Scientist: The target is a PilZ domain protein from Clostridium: MLKNIYKKGQYIYITPEKRHGERASFNLDIHYPRINDESLYEKYKSNKALMKGINISSTGISLLSKVPVKLGDFISFSMRIGNYPSFWCLCEAKWINHMNEHYLVGCEFFSLTMEQINIIKDYVKKSIQIPISDG

The starting binder is a nanobody, numbered sequentially along its chain: QVQLVESGGGLVQAGGSLRLSCAASRSISNVVLMGWYRQAPGKQRELVADIDDDGSTSYADSVKGRFTIARDNAKNTAYLQMNSLKPEDTAVYYCNALFAGPGGAFLWGQGTQVTVSS

Folding the sequences together gives this model.
């Protein structure tokens, strides 16, 4: 909740006032993303992930990308959540924070099935954490 | 609460070296990106260097070849080795972390002064 932001050492608690469609921590290494349906493998051959999913909700995912991303780009990749079978995921870049050679990208999912939405909702429900409780 | 505490700043002559440390009060295993920014008087805060959790680094052009960033997850610490310092490197240096934990967050340290005399 931004209204009750508490700063310490310039730490900013980002906690929505209500946690309705809340985001959960997520850690997905993405080695073979496609941007606008183009493979990046030949251009960025690496055994390291090109993108990492860092939080997720039923409507979107935040990505930390080593590959340049532009507003409105469509990003697709293989999504894996817990023990569920992986599925091909498509999302659209809605905001970008460019940090030198890294891109923090906020994405909205595009065309998830209801089953896929429910898988994500179940994961989020089980994984919700208040981002930094008073310690 | 997690806190980041910078240390290692100070006064040094041009051509000298300093090593900055950024110690986290808790584990940094869920930090996907750590880095340093700097801010000189009257200027905007600028990224100096960062390092992600798989060891990939990036640097501002003005410091490439002179500065090296590293992280030691066992000590919950990130380091910035600054060699061949120039007067234009004078600034307050701030450590920064981006957490992959639930909710996600940016965390900033309090800053440490680096002054390079000619």
């Amino acid at each position: 909740m931004l209204k009750n932001i508490y700063k310490k050492g310039q730490y900013i608690y980002i906690t929505p006032e209500k946690r309705h469609g809340e985001r959960a921590s997520f850690n997905l290494d993405i080695h073979y993303p496609r941007i606008n349906d183009e493979s990046l493998y030949e251009k960025y051959k690496s055994n390291k992930a090109l993108m990492k999913g860092i939080n997720i909700s039923s409507t979107g995912i935040s990505l930390l990308s080593k590959v340049p991303v532009k507003l409105g780009d469509f990003i697709s990749f293989s999504m894996r959540i817990g023990n569920y079978p992986s599925f091909w995921c498509l999302c659209e870049a809605k905001w970008i924070n460019h940090m030198n050679e890294h891109y923090l990208v906020g994405c909205e999912f595009f065309s998830l099935t209801m089953e896929q939405i429910n898988i994500i909702k179940d994961y989020v429900k089980k994984s919700i954490q208040i981002p930094i409780s008073d310690g | 609460q997690v806190q980041l505490v910078e240390s290692g700043g100070g006064l040094v002559q041009a051509g000298g070296s300093l090593r900055l440390s950024c110690a986290a009060s808790r584990s940094i295993s869920n930090v996907v990106l750590m880095g340093w920014y700097r801010q000189a008087p009257g200027k905007q805060r600028e990224l100096v260097a960062d390092i992600d959790d798989d060891g990939s680094t990036s640097y501002a052009d003005s410091v490439k070849g002179r500065f090296t960033i590293a992280r030691d997850n066992a000590k919950n610490t990130a380091y910035l080795q600054m060699n061949s310092l120039k007067p234009e490197d004078t600034a307050v240096y701030y450590c920064n972390a981006l957490f992959a934990g639930p909710g996600g967050a940016f965390l900033w340290g309090q800053g440490t002064q680096v002054t390079v005399s000619s």

Where does it sit?

Colleague: Mostly on strands. CDR3 pairs with the backbone of target I12 and lies against target Y11, I54 and L104. CDR1 touches target M99 and H102, while CDR2 faces target lysines K48, K52 and K66. These structures and all the outcomes are computed, with no assay behind them.

Scientist: What does a mutant with D54S, P102A and F106L do?

Colleague: It ranks worse than the start. In the starting binder, D54 forms a salt bridge with target K66, P102 grazes target S25, and F106 packs against target M99 and L104. The mutant has no reliable placement, so the cause is unclear.

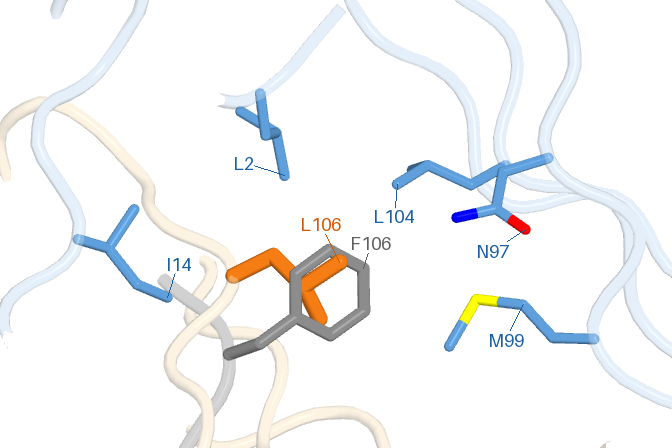
F106L is shown near target I14, M99 and L104, with the old side chain gray, the new one orange and target residues blue. Each close-up shows one of several predicted models, with close polar atoms joined by dashes; only those that persist from model to model count as bonds in the text.

Scientist: How about L33F, S56A and Y59I?

Colleague: Predicted binding is weaker. Binder L33 rests on target M99 and H102, S56 hydrogen-bonds to target K66, and Y59 hardly reaches the target. Alanine cannot make that bond, but the mutant's pose is too uncertain to interpret.

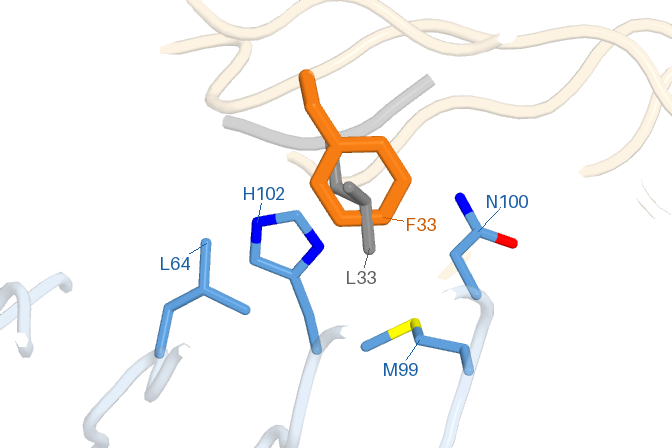
L33F is shown with target M99, N100 and H102.

Scientist: And R26Y, in CDR1?

Colleague: It ranks about the same. Neither side chain keeps a steady target contact, so we stay with the start.

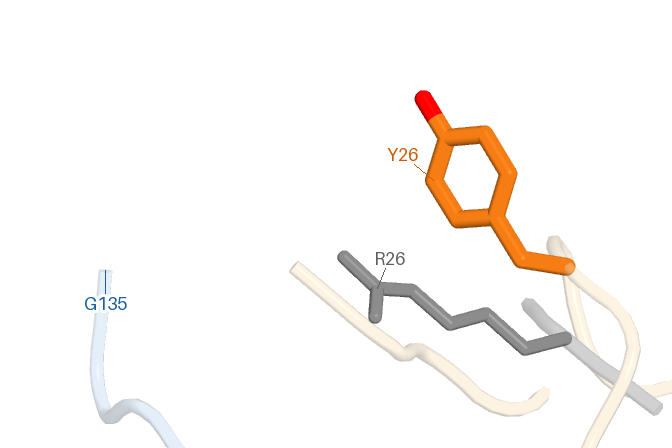
R26Y is shown with target G135.

Scientist: What about G101N, G104I and F106L, in CDR3?

Colleague: Predicted affinity rises, making this the best design so far. Both glycines only brush the target. Now binder N101 lies against target S25 and I132, while binder I104 forms a backbone hydrogen bond with target I14 and packs on target I14, N55 and L104. Binder L106 keeps the backbone bond to target I12. Filling space along the strand plausibly helps, though the changes share the credit.

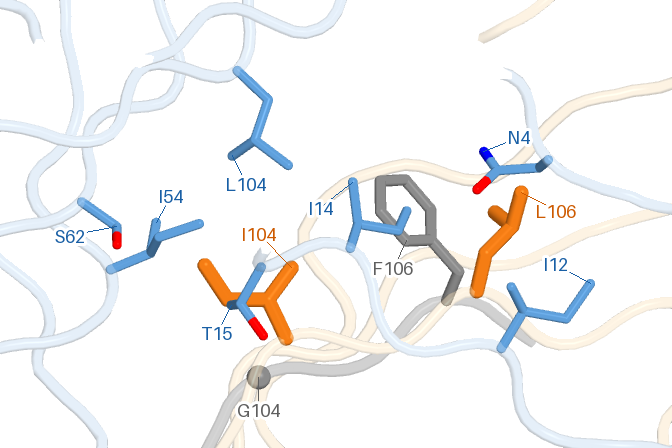
G104I and F106L are shown with target I12, I14, I54 and L104.

Scientist: Then P102S on top of that?

Colleague: It ranks far better and is carried forward. The proline's backbone hydrogen-bonds to target N55. Serine only grazes the target, and binder N101 takes over that bond. Perhaps removing the rigid ring lets the loop settle, but the contacts alone don't explain so large a gain.

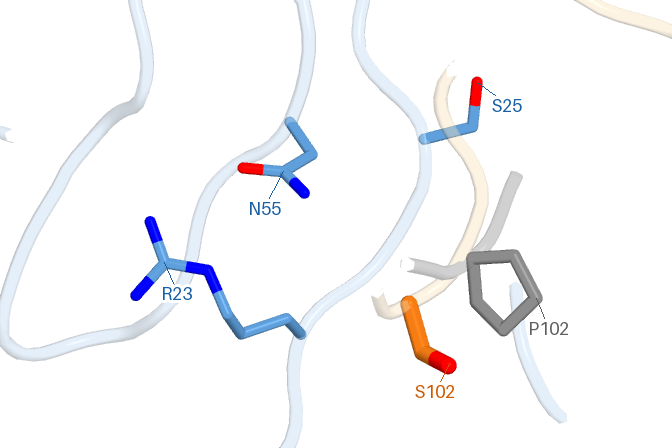
P102S is shown with target R23, S25 and N55.

Scientist: What happens with G55V and A100L?

Colleague: Predicted binding is much weaker. Binder position 55 barely reaches target K48 either way. Leucine at 100 still touches target I54 but loses alanine's backbone bond to target S25, and binder V32 leaves target I54. Crowding could be responsible, as could losing a flexible glycine.

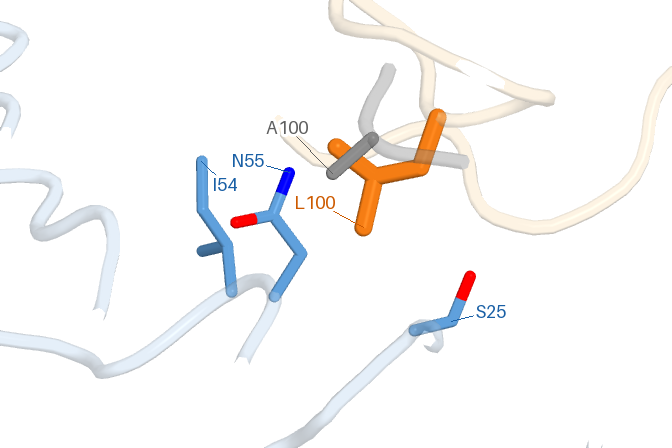
A100L is shown with target S25, I54 and N55.

Scientist: And S56D with A105I?

Colleague: Predicted affinity rises, and both changes stay. Binder position 56 trades a hydrogen bond to target K66 for salt bridges with target K48 and K66. Binder I105 lies on target Y11 and Y13, as alanine does, but offers the rings more nonpolar surface. Either could contribute.

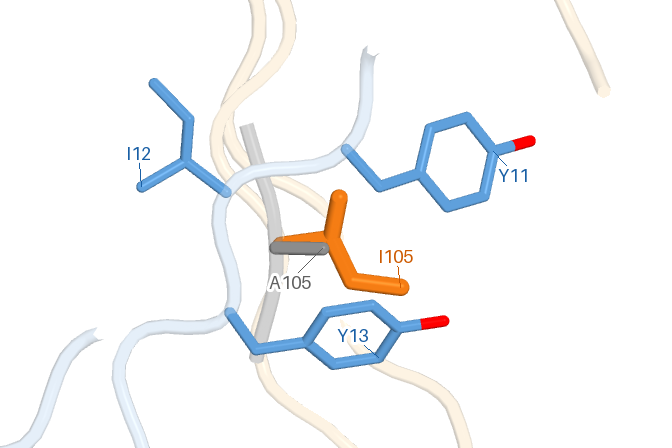
A105I is shown with target Y11, I12 and Y13.

Scientist: How do D53S, N101L and I104Y fare?

Colleague: Far worse than the best design so far, with no dependable pose. Serine cannot keep binder D53's salt bridge to target K52, and tyrosine may be too large for binder I104's place against target T15, I54, N55 and L104. Binder N101 bonds through its backbone, so leucine's effect is unclear.

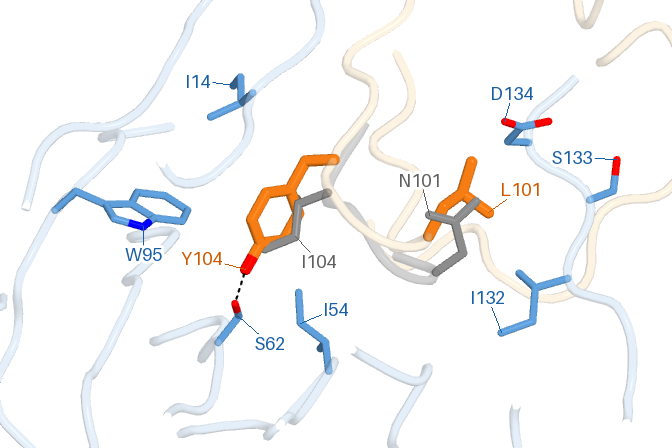
I104Y and N101L are shown with target I14, I54, W95 and I132.

Scientist: What about N30Y, I105S and L106I?

Colleague: Predicted affinity falls sharply. Binder N30 hydrogen-bonds to target S25 and the backbone of target F26 and I54, whereas tyrosine bonds to target N27. Binder S105 loses target Y11, while I106 keeps its backbone pairing. The losses at 30 and 105 look the likelier causes.

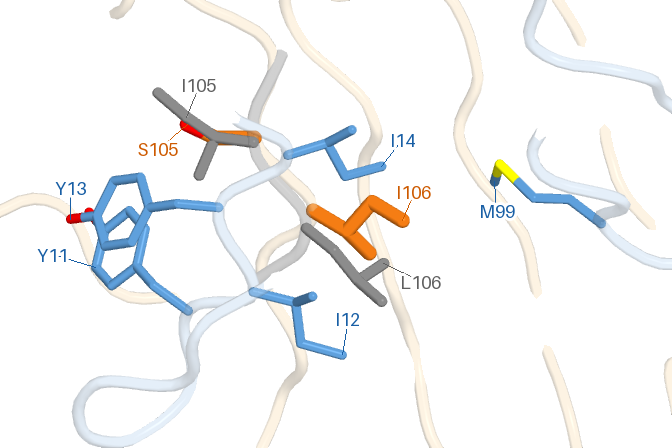
L106I and I105S are shown with target Y11, I12, Y13 and M99.

Scientist: And L33Y, I105V and L106A?

Colleague: That mutant ranks far worse. Binder Y33 keeps target M99 and adds H102, and V105 still touches both target tyrosines. Binder A106 holds its backbone bond but no longer packs against target I14. Smaller CDR3 side chains may fit too loosely, though the added bulk at 33 could also matter.

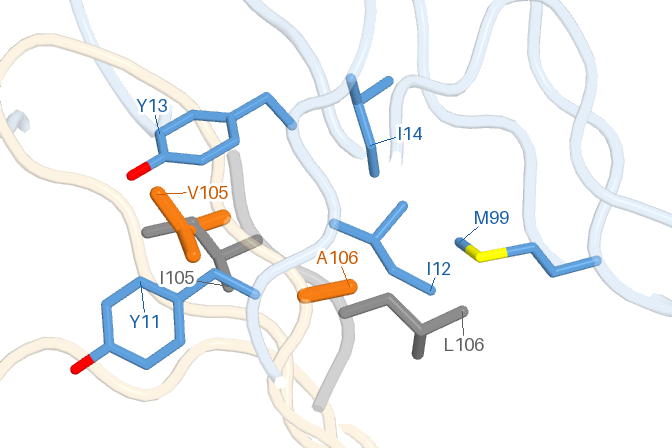
L106A and I105V are shown with target Y11, Y13, I14 and M99.

Scientist: What do L33G and L106N give?

Colleague: Much weaker predicted binding, and no trustworthy pose. The binder's leucines cover target M99 and I14, respectively. Removing one side chain and making the other polar probably leaves this greasy surface poorly matched.

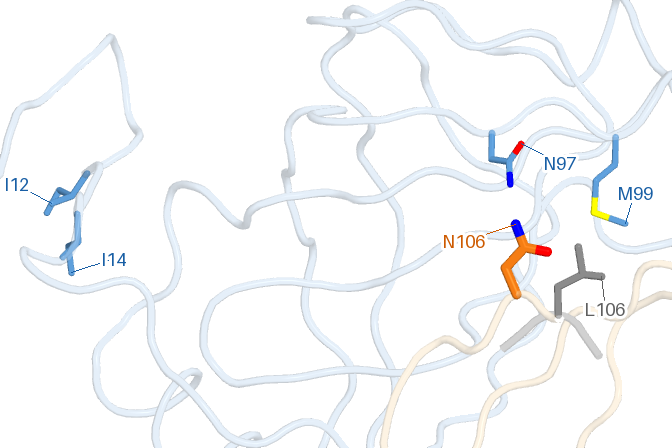
L106N is shown with target I12, I14 and M99.

Scientist: How about D54T, F99I and N101F?

Colleague: It ranks worse. Binder T54 gives up the salt bridge to target K66, and I99 loses phenylalanine's contact with target Y11. Binder F101 retains the backbone bond to target N55. Either loss could explain the drop.

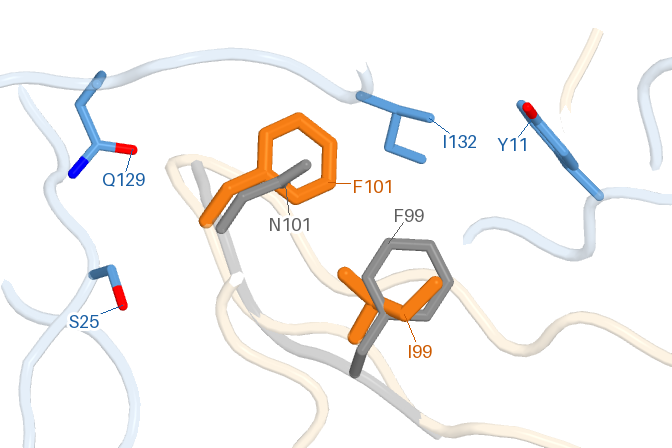
N101F and F99I are shown with target Y11, S25 and I132.

Scientist: And D50N with I105P?

Colleague: Predicted affinity falls steeply, and the pose shifts. Binder position 50 switches its hydrogen bond from target N100 to the backbone of target M99. Binder P105 keeps target Y13 but loses Y11. Proline may also distort the paired strand, though its effect isn't isolated.

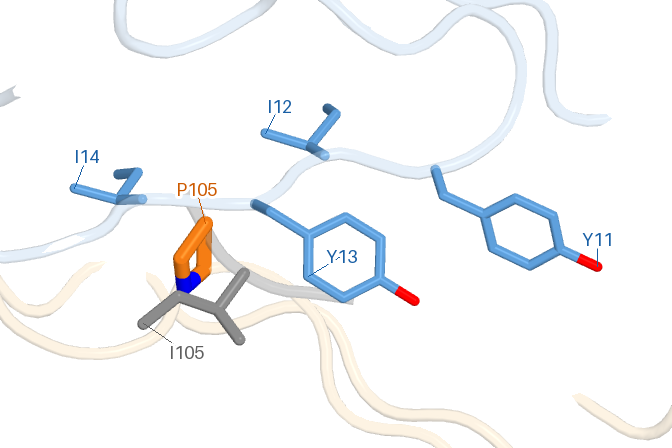
I105P is shown with target Y11, Y13 and I14.

Scientist: What does I104T do alone?

Colleague: Predicted binding is far weaker. Threonine keeps the backbone bond to target I14 and even hydrogen-bonds to target N55, but stops packing against target T15 and I54. This single change suggests that nonpolar filling here is worth more than an extra polar bond.

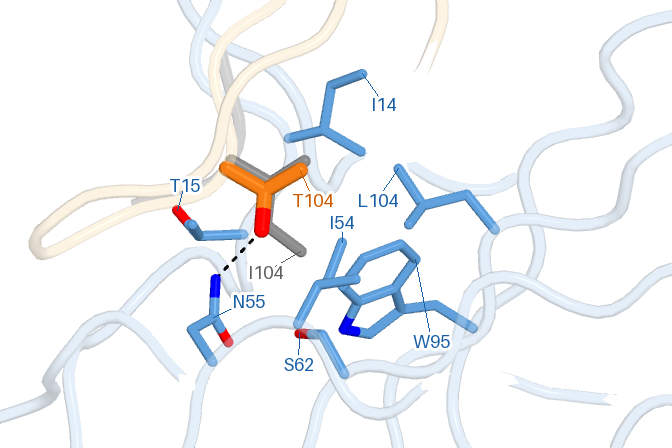
I104T is shown with target T15, I54, N55 and L104.

Scientist: And I104T together with D52S?

Colleague: It also ranks far worse. Binder T104 again loses target T15 and I54, while S52 gives up aspartate's salt bridge to target K66 and hydrogen bond to target H102. Since I104T alone costs so much, I can't judge the serine's share.

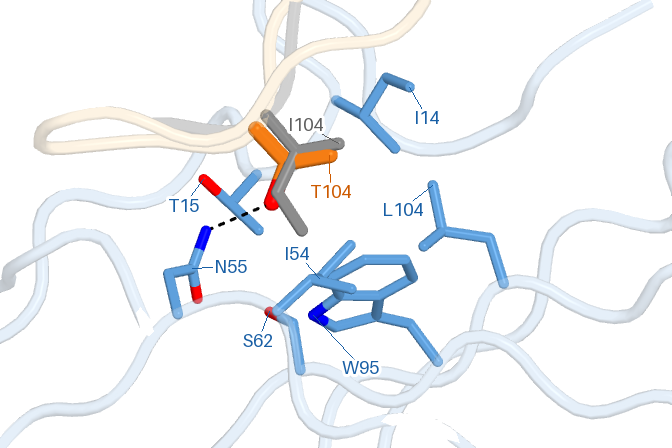
I104T is shown with target I14, I54 and W95.

Scientist: What about D52Y, A100M and G103M?

Colleague: Predicted affinity drops greatly. Binder Y52 packs against target L64, K66 and H102 but cannot form the salt bridge. Binder M100 loses the backbone bond to target S25, as leucine does, while M103 gains packing on target Y13 and T15. The added bulk apparently doesn't repay the lost polar bonds.

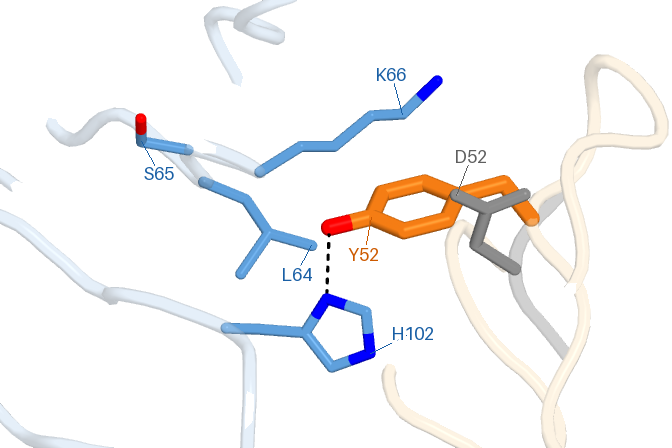
D52Y is shown with target L64, K66 and H102.

Scientist: How do I28V, D54S and S58N fare?

Colleague: Predicted binding is stronger, so all three are kept. Binder D54 bridges to target K66 but also sits near negatively charged target D29. Serine removes that likely repulsion and hydrogen-bonds to target K52. Binder N58 packs more closely on target E101, and V28 just reaches target I132. The pose shifts too, pairing binder V2 with target I132. D54S also appears in the first, weaker mutant, so its value may depend on its company.

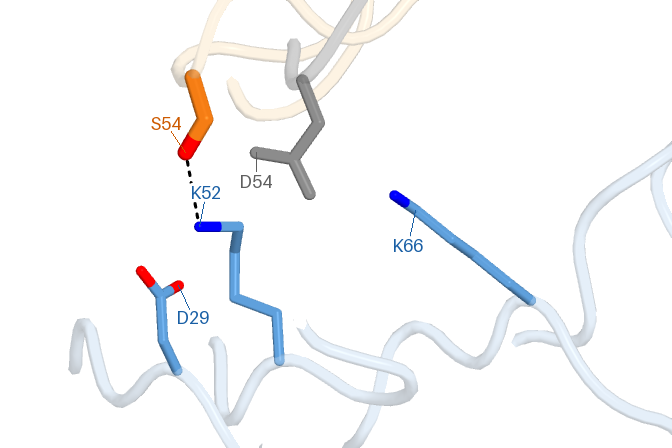
D54S is shown with target D29, K52 and K66.

Scientist: And S54Q, L98G and A100R?

Colleague: It ranks far worse, with no clear placement. Binder S54 bonds to target K52, L98 lightly touches target M99, and A100 sits against target S25 and I54. Arginine may not fit there, but any of the changes could contribute.

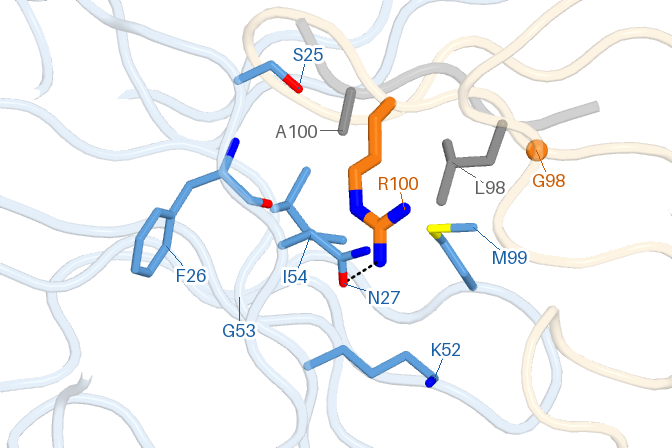
A100R and L98G are shown with target S25, K52, I54 and M99.

Scientist: Which design comes out best overall?

Colleague: The one carrying I28V, D54S, S56D, S58N, G101N, P102S, G104I, A105I and F106L. It ranks far better than the start, with a confidently predicted interface: QVQLVESGGGLVQAGGSLRLSCAASRSVSNVVLMGWYRQAPGKQRELVADIDDSGDTNYADSVKGRFTIARDNAKNTAYLQMNSLKPEDTAVYYCNALFANSGIILLWGQGTQVTVSS

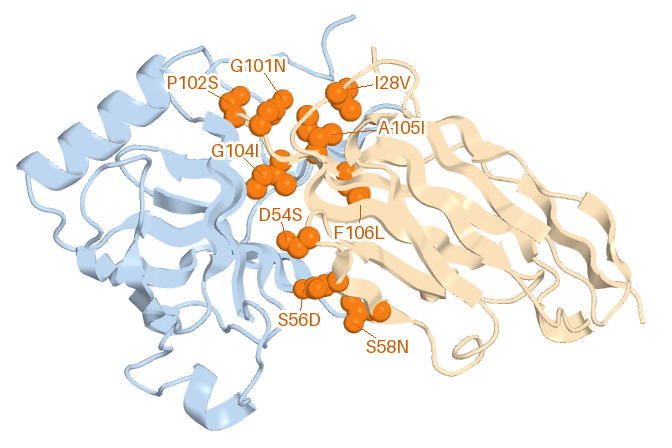
The final complex shows the target in pale blue, the binder in pale orange and the changed side chains as orange spheres.

Scientist: So what does this target want from a binder?

Colleague: The predictions favor a CDR3 whose backbone pairs with the target strand from Q10 to T15, through binder I104, L106 and neighboring W108. That stretch suits sizable aliphatic side chains: isoleucine at 104 against target I14, I54 and L104, isoleucine at 105 on target Y11 and Y13, and leucine at 106 by target I12 and M99. Serine beats proline at binder 102. In CDR2, the better designs set D53 and D56 against the target's lysines, with neutral serine at 54 near target D29.

The clearest thing to avoid is threonine at binder 104. Evidence from combined changes also argues against enlarging binder A100, shrinking 105 or 106, and replacing L33 or D52.